The surface covered by the binder was a largely helical patch, with a few adjoining loop residues, on an arginine transporter from Thioclava atlantica. It combined nonpolar side chains, including a methionine and a phenylalanine, with polar and charged groups.

The target sequence, which may represent one domain of the protein, was: MTFKTTLGLCAFAGAMAIASGASAGAIDSACQTSGRANDPGICSCIQQVADMTLSNRDQRRAASLFRDPEKAQDVRMSDRKSDADFWDRYKNFASTAEGFCNQ

The starting binder, a nanobody of 116 residues, was: QVQLQESGGGLVQAGGSLRLSCVASGRNFRITTVVWFRQAPGKERKFVAAILGGITNYAESVKGRFTISRDNAKNTVHLQMNSLKPEDTAVYYCHSGNSEDNDYYWGKGTQVTVSS

This is the structural model for those sequences.
Amino acid sequence: MTFKTTLGLCAFAGAMAIASGASAGAIDSACQTSGRANDPGICSCIQQVADMTLSNRDQRRAASLFRDPEKAQDVRMSDRKSDADFWDRYKNFASTAEGFCNQ
Amino acid sequence: QVQLQESGGGLVQAGGSLRLSCVASGRNFRITTVVWFRQAPGKERKFVAAILGGITNYAESVKGRFTISRDNAKNTVHLQMNSLKPEDTAVYYCHSGNSEDNDYYWGKGTQVTVSS
């Protein structure tokens, strides 16, 4: 038996692709692909925090930083006000996720 | 315009208690999600506690001592802080908003000082 084929949709999965019934958020997707998914539930929790602390646009930008640490460094070191403001919101999100989802 | 206002800070001796409030006012904003942060002098702002959709969680350093609660009738969130320690000294900020409106708000902060 393979896993999912069975589900009526997707090569993967369970919980999974169940995701095809609702779009996984940008943060959840980036979290899963970053190798931080030691616990499958943590990426979902982090996405819930993102939904309450970041706009949809900010979530997409944050997800891109998960995938590209050099880009994150560029934003952090930027002297543009918009980047500094975003970095502040991102740090608050990250701190909240760390504290709220660290179980 | 939505406004968040913290209150309840002050000077207290170690072992004492304070109750912080975060009040939201403004057109059609119901406070349902609040994150409390704190920032000690020279330090990064850090998570303290949150109530997100009725689910609460706490930073490990305050678990068992701090309690977050929501009063929907007054559109207010409280942070009850018991057994206060000098390391709890910081400016405490509340933060609220949601992704649907792209509106996120900070309070101005309230100083908490715990003397030994």

Residues were numbered sequentially along each chain, not by an antibody scheme. Nothing was measured in the laboratory: every structure and every effect was a computed prediction.

In the starting model, the binder's CDR2 lay against target Val49, Met52 and Phe100, CDR1 met target Met52 and Thr96, and CDR3 followed the target from Asp51 to Ser55. Framework residues covered the helical stretch from target Asp88 to Phe100. Each variant was made from, and compared with, the best design so far, called the template.

The first variant, Ser99→Lys/Tyr104→His, altered CDR3. Binder Ser99 had lain against target Asp51 and Ser55, with a main-chain hydrogen bond to Asp51, while binder Tyr104 had covered target Met52 through Ser55 and hydrogen-bonded to the Leu54 backbone. With both mutations, the binder was predicted to rank alongside the template, which was retained. Lys99 formed a salt bridge with target Asp51, and His104 contacted only target Thr53, bonding to its backbone, while binder His95 lost that residue. The new polar interactions may have offset the reduced packing.

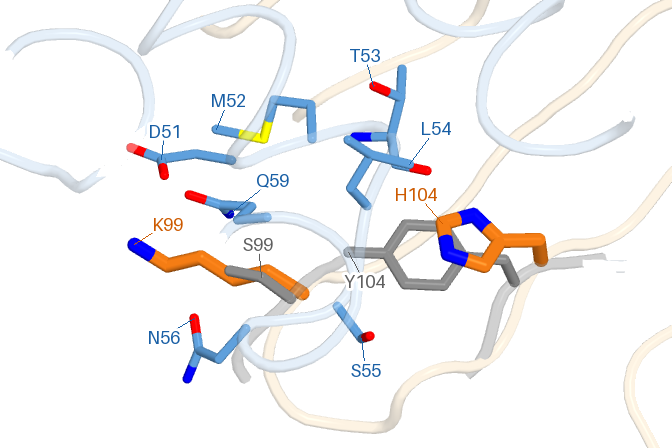
Ser99→Lys/Tyr104→His near target Asp51 through Asn56, with old side chains in gray, new ones in orange and target residues in blue. Here and below, any dashes link polar atoms that lie close in one sampled model; the description keeps to bonds found in a majority of the models.

Asn98→Ile replaced a CDR3 residue that only grazed target Asp51. In comparison to the template, this variant showed a loss of predicted affinity and was set aside. It could not be placed on the target with confidence, so no contacts explained the loss. The branched, nonpolar isoleucine may have disturbed the shape of the loop.

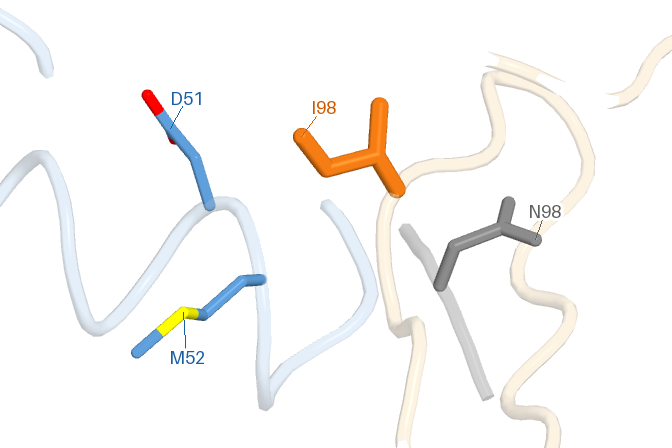
Asn98→Ile beside target Asp51 and Met52.

Asn98→Gly removed the side chain from the same position at the edge of target Asp51. Modelled in complex with the target, the variant was seemingly a weaker binder, and the template stood. Again, no reliable binding arrangement emerged. Since both a bulky replacement and a flexible one fared poorly, the asparagine may have helped to organize CDR3 despite having little direct contact.

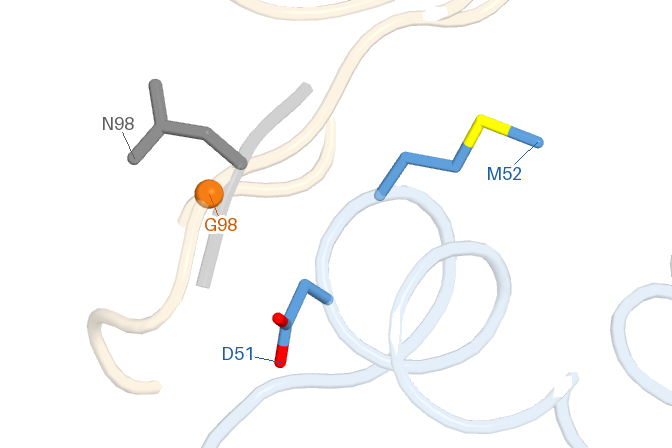
Asn98→Gly beside target Asp51 and Met52.

Asn102→Asp put a negative charge on a CDR3 residue that rested against target Ser55. In its presence, predicted binding appeared enhanced, and the variant became the template. Asp102 merely brushed target Ser55 and Asn56, so its contacts did not account for the gain. Aspartate and asparagine are nearly the same shape, which suggested an effect of charge on this particular version of the loop.

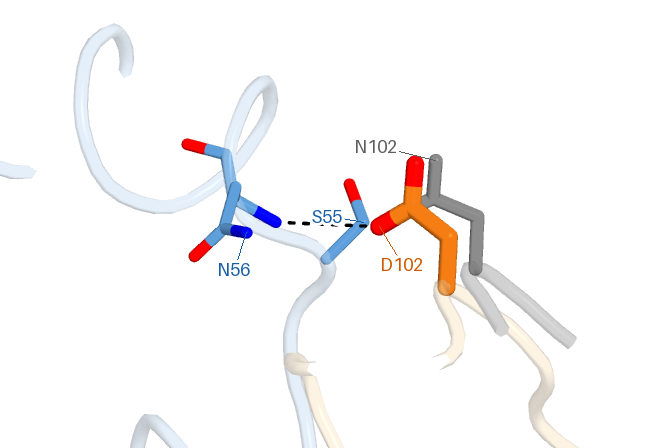
Asn102→Asp near target Ser55 and Asn56.

Ala50→Val enlarged a CDR2 side chain that sat against target Phe100. With this mutation, the binder was expected to rank far below the template, and alanine was kept. The model gave no dependable placement for the variant. Valine adds just two methyl groups, but it branches close to the backbone and probably could not be accommodated beside the target's aromatic ring.

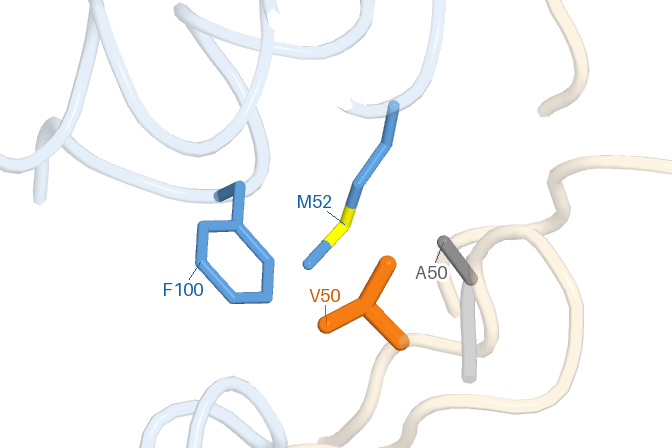
Ala50→Val with target Met52 and Phe100.

Tyr104→Thr shortened the CDR3 residue that spanned target Met52 through Ser55 and, in this template, hydrogen-bonded to the backbone of target Asp51 and Leu54. The variant showed a large loss of computed affinity relative to the template and was discarded. Its position on the target was uncertain. Histidine had been tolerated here in combination with Lys99, so a flat ring may have supplied a reach and surface that threonine lacked.

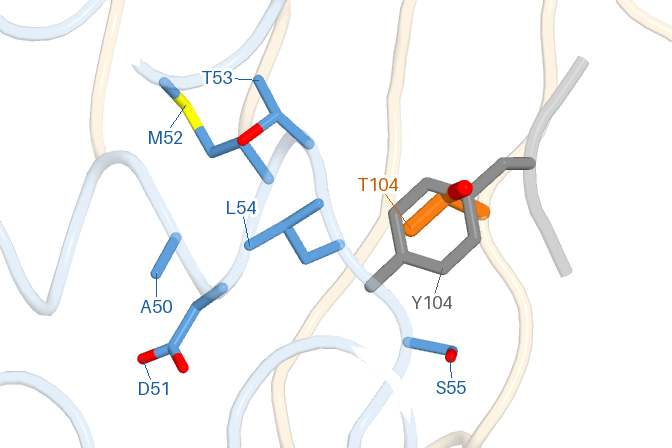
Tyr104→Thr alongside target Ala50 through Ser55.

Val35→Tyr introduced an aromatic ring in CDR1, where valine had touched target Met52 and Thr96. The modelled variant was seemingly a much weaker binder, leaving the template unchanged. No trustworthy complex was obtained. The likely difficulty was steric, since a space between two target helices that suited valine might have had little room for tyrosine.

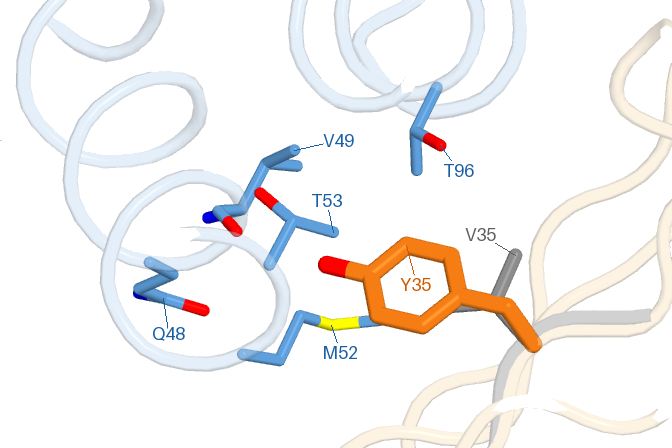
Val35→Tyr laid onto the template's pose, near target Val49, Met52, Thr53 and Thr96.

Asn57→Arg lengthened a CDR2 residue that lay on target Phe100 and hydrogen-bonded to its backbone. With arginine present, binding appeared stronger in the prediction, and the mutation joined Asp102 in the template. Arg57 gave up the hydrogen bond but stayed against target Phe100 and reached target Gln103. Its long aliphatic stem and polar tip plausibly suited a site where a nonpolar ring bordered more polar surroundings.

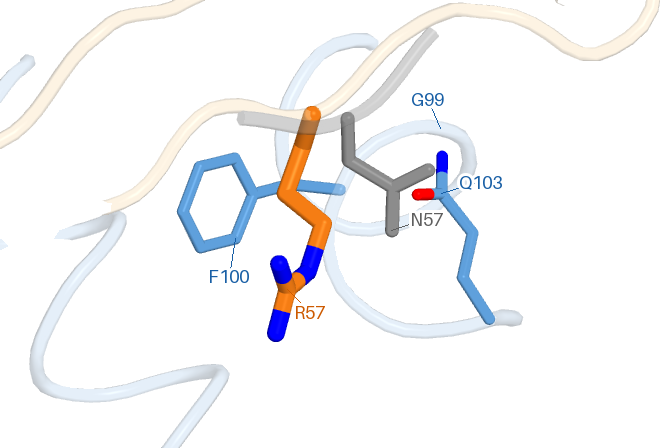
Asn57→Arg with target Gly99, Phe100 and Gln103.

Gly97→Phe placed a large side chain at a CDR3 position that had scarcely reached target Met52. With this mutation, the binder was predicted to rank far above the template, which it replaced. Phe97 extended across target Met52, Thr53, Leu54 and Ser55. Elsewhere, binder Leu52 gained target Val49 in place of Gln48, binder Ile55 met target Phe100, and binder Tyr104 bonded to the backbone of target Ser55. A salt bridge from binder Glu44 to target Lys91 disappeared, as did the main-chain bond from binder Ser99 to target Asp51. The ring probably filled unused space and buried enough surface to outweigh these losses.

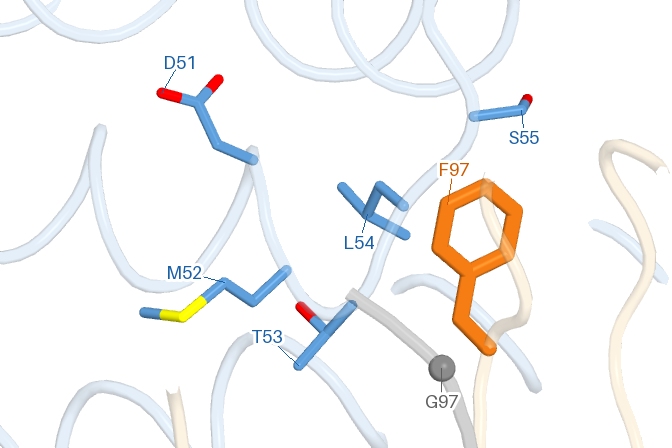
Gly97→Phe alongside target Asp51 through Ser55.

Tyr58→Lys exchanged a ring for a flexible, charged chain at a CDR2 position in marginal contact with target Gly99. Compared with the template, the variant showed essentially no change in predicted affinity and was not adopted. Lys58 made the same slight contact, suggesting that neither side chain contributed much to the interface.

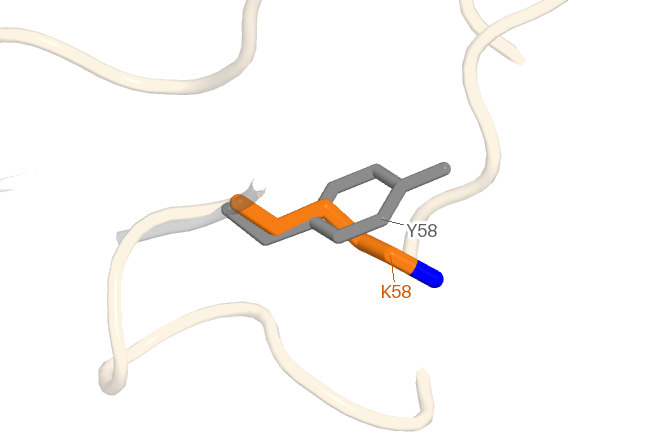
Tyr58→Lys, with no target residue close enough to be drawn.

Arg57→Val put a short, branched residue where arginine lay against target Phe100. In the modelled complex, this variant was seemingly a weaker binder, and arginine stayed. Val57 touched target Gly99 and Phe100, but binder Val35 lost target Thr96, binder Ala50 lost target Phe100, and binder Phe47 lost its backbone hydrogen bond to target Ser95. Valine may have made its own contacts at the cost of shifting the neighbouring surface.

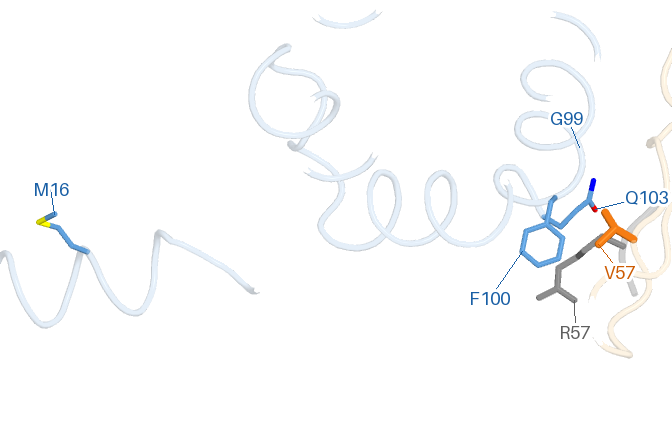
Arg57→Val with target Gly99, Phe100 and Gln103.

Thr33→Asn/Tyr104→His changed CDR1 and CDR3 together. Binder Thr33 had touched target Met52, while binder Tyr104 by now lay against target Leu54, Ser55 and Arg89, with hydrogen bonds to target Asp58 and the Ser55 backbone. In the presence of the pair, computed binding appeared enhanced, and both entered the template. Asn33 still touched target Met52, His104 retained only target Arg89, and the salt bridge from binder Glu44 to target Lys91 returned. Neither mutation could be credited alone. With Phe97 covering the stretch that tyrosine had originally occupied, a smaller ring at position 104 may have sufficed.

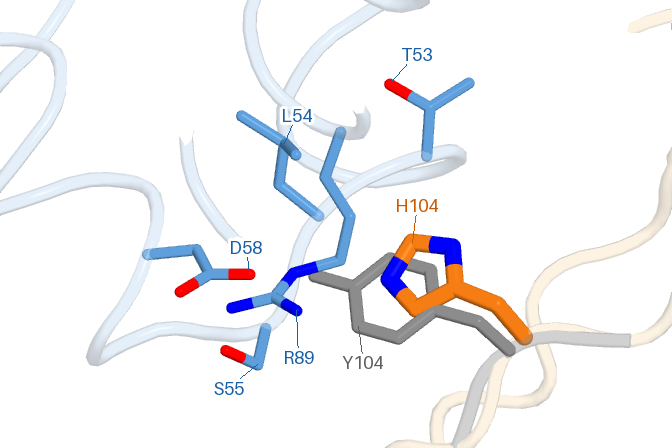
Tyr104→His near target Leu54, Ser55, Asp58 and Arg89.

Asp102→Asn restored the original residue where aspartate now rested on target Ser55. With this reversal, the binder was expected to rank level with the template, so Asp102 remained. Asn102 made the same contact. The earlier advantage of the charge therefore seemed to depend on its surroundings, which had since changed.

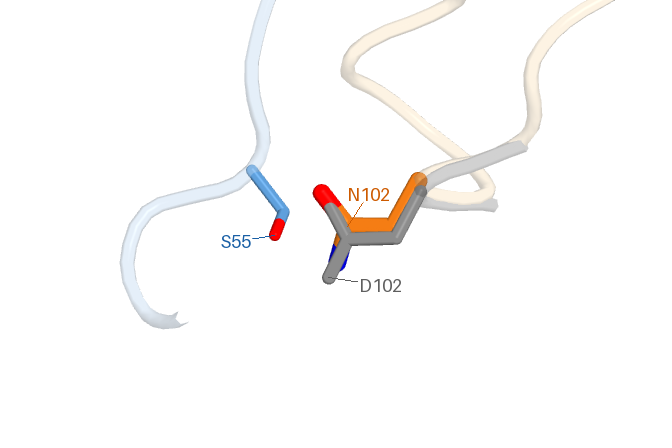
Asp102→Asn beside target Ser55.

Phe29→Tyr/Ile31→Leu altered two CDR1 residues that had no persistent contact with the target. The variant showed no appreciable change in modelled affinity, and the template was kept. Neither new residue engaged the target steadily, although binder Tyr58 lost a backbone hydrogen bond to target Gln103. These conservative replacements probably lay too far from the interface to matter much.

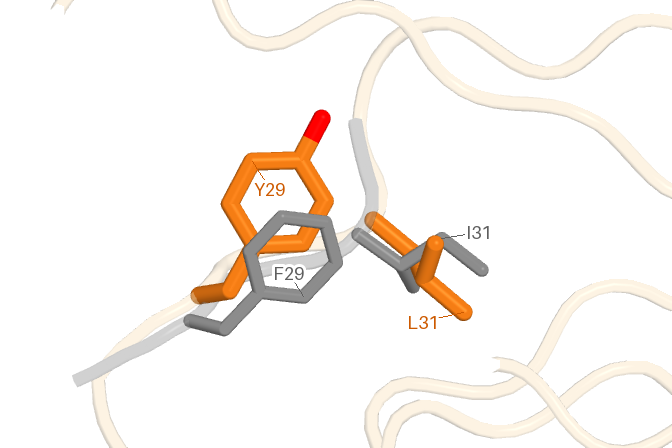
Phe29→Tyr/Ile31→Leu, with no target residue near enough to be shown.

Ala50→Trp placed the largest side chain where alanine met target Phe100. Modelled with the target, the variant was seemingly a far weaker binder and was rejected. Trp50 reached target Val49, Met52, Thr96 and Phe100, but binder Val35 lost target Thr96, binder Leu52 lost target Val49, and binder Asn33 traded packing against target Met52 for a bond to its backbone. As with valine, the added bulk probably disrupted a close fit.

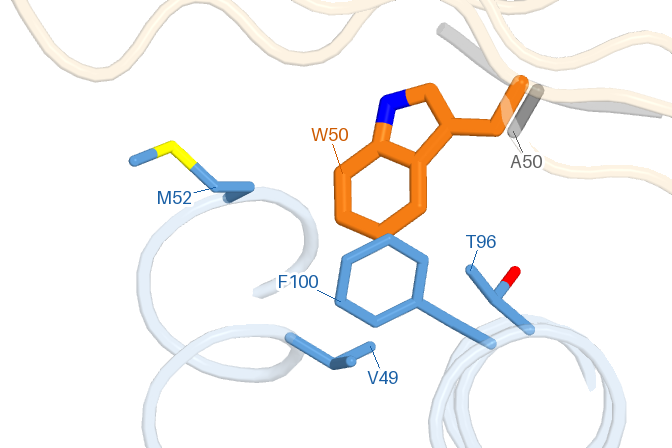
Ala50→Trp among target Val49, Met52, Thr96 and Phe100.

Tyr58→His changed the CDR2 residue whose backbone hydrogen-bonded to target Gln103. In its presence, predicted binding appeared unaffected, and tyrosine was retained. His58 preserved the bond. As with lysine earlier, the side chain here seemed to matter little, as is often the case when a residue interacts through its main chain.

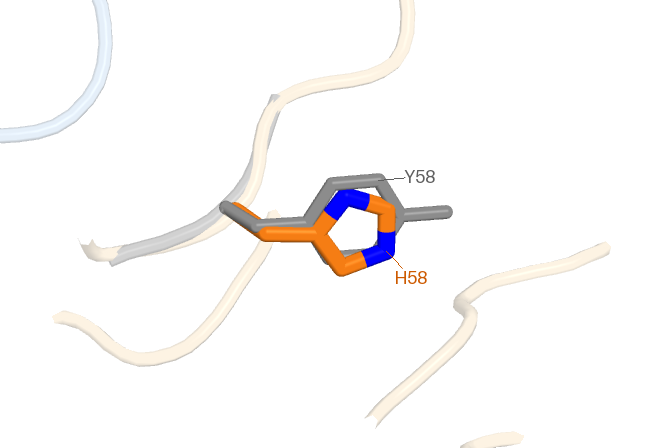
Tyr58→His, with no target residue close enough to be drawn.

Gly53→Gln/Phe97→Leu altered a CDR2 glycine that skimmed target Met52 and the CDR3 ring that covered target Met52 through Ser55. With both mutations, the binder was predicted to rank far below the template, which was kept. Gln53 settled against target Met52, while Leu97 held target Met52 through Leu54 but missed Ser55. Binder Leu52 lost target Thr53, and binder Asp102 gained a bond to the backbone of target Asn56. Loss of the ring, loss of glycine's compactness and flexibility, or both could have been responsible.

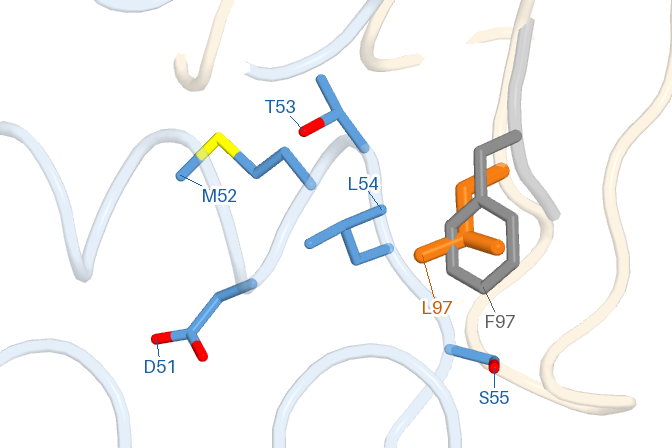
Phe97→Leu alongside target Asp51 through Ser55.

The best design carried Thr33→Asn/Asn57→Arg/Gly97→Phe/Asn102→Asp/Tyr104→His. It had a confidently modelled interface and was predicted to bind far better than the starting nanobody.

Its sequence was: QVQLQESGGGLVQAGGSLRLSCVASGRNFRITNVVWFRQAPGKERKFVAAILGGITRYAESVKGRFTISRDNAKNTVHLQMNSLKPEDTAVYYCHSFNSEDDDHYWGKGTQVTVSS

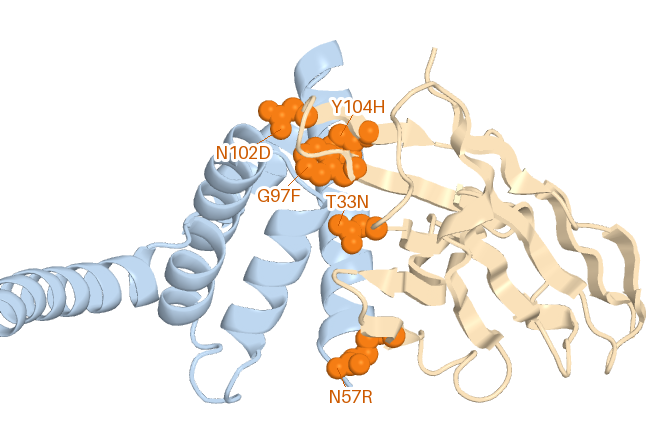
The whole final complex, with the target in pale blue, the binder in pale orange and the side chains that differ from the start as orange spheres.

The predictions favored a binder that covered target Met52 through Ser55 with an aromatic ring at position 97, and surrounded target Phe100 with its own small Ala50, nonpolar Leu52 and Ile55, and long Arg57. They also favored a compact binder Val35 against target Thr96 and a ring at binder position 104. Binder Phe37, Phe47 and Trp106 covered the helix from target Asn92 to Gly99, beside salt bridges from binder Glu44 and Arg45 to target Lys91 and Asp88, although these framework residues were never varied. Binder positions 29, 31 and 58 tolerated the replacements tried, as did 102 in the final setting. The changes to avoid, by these predictions, were added bulk at binder positions 35 and 50, short branched residues at 57 and 104, isoleucine or glycine in place of Asn98, and the combination of Gln53 with Leu97.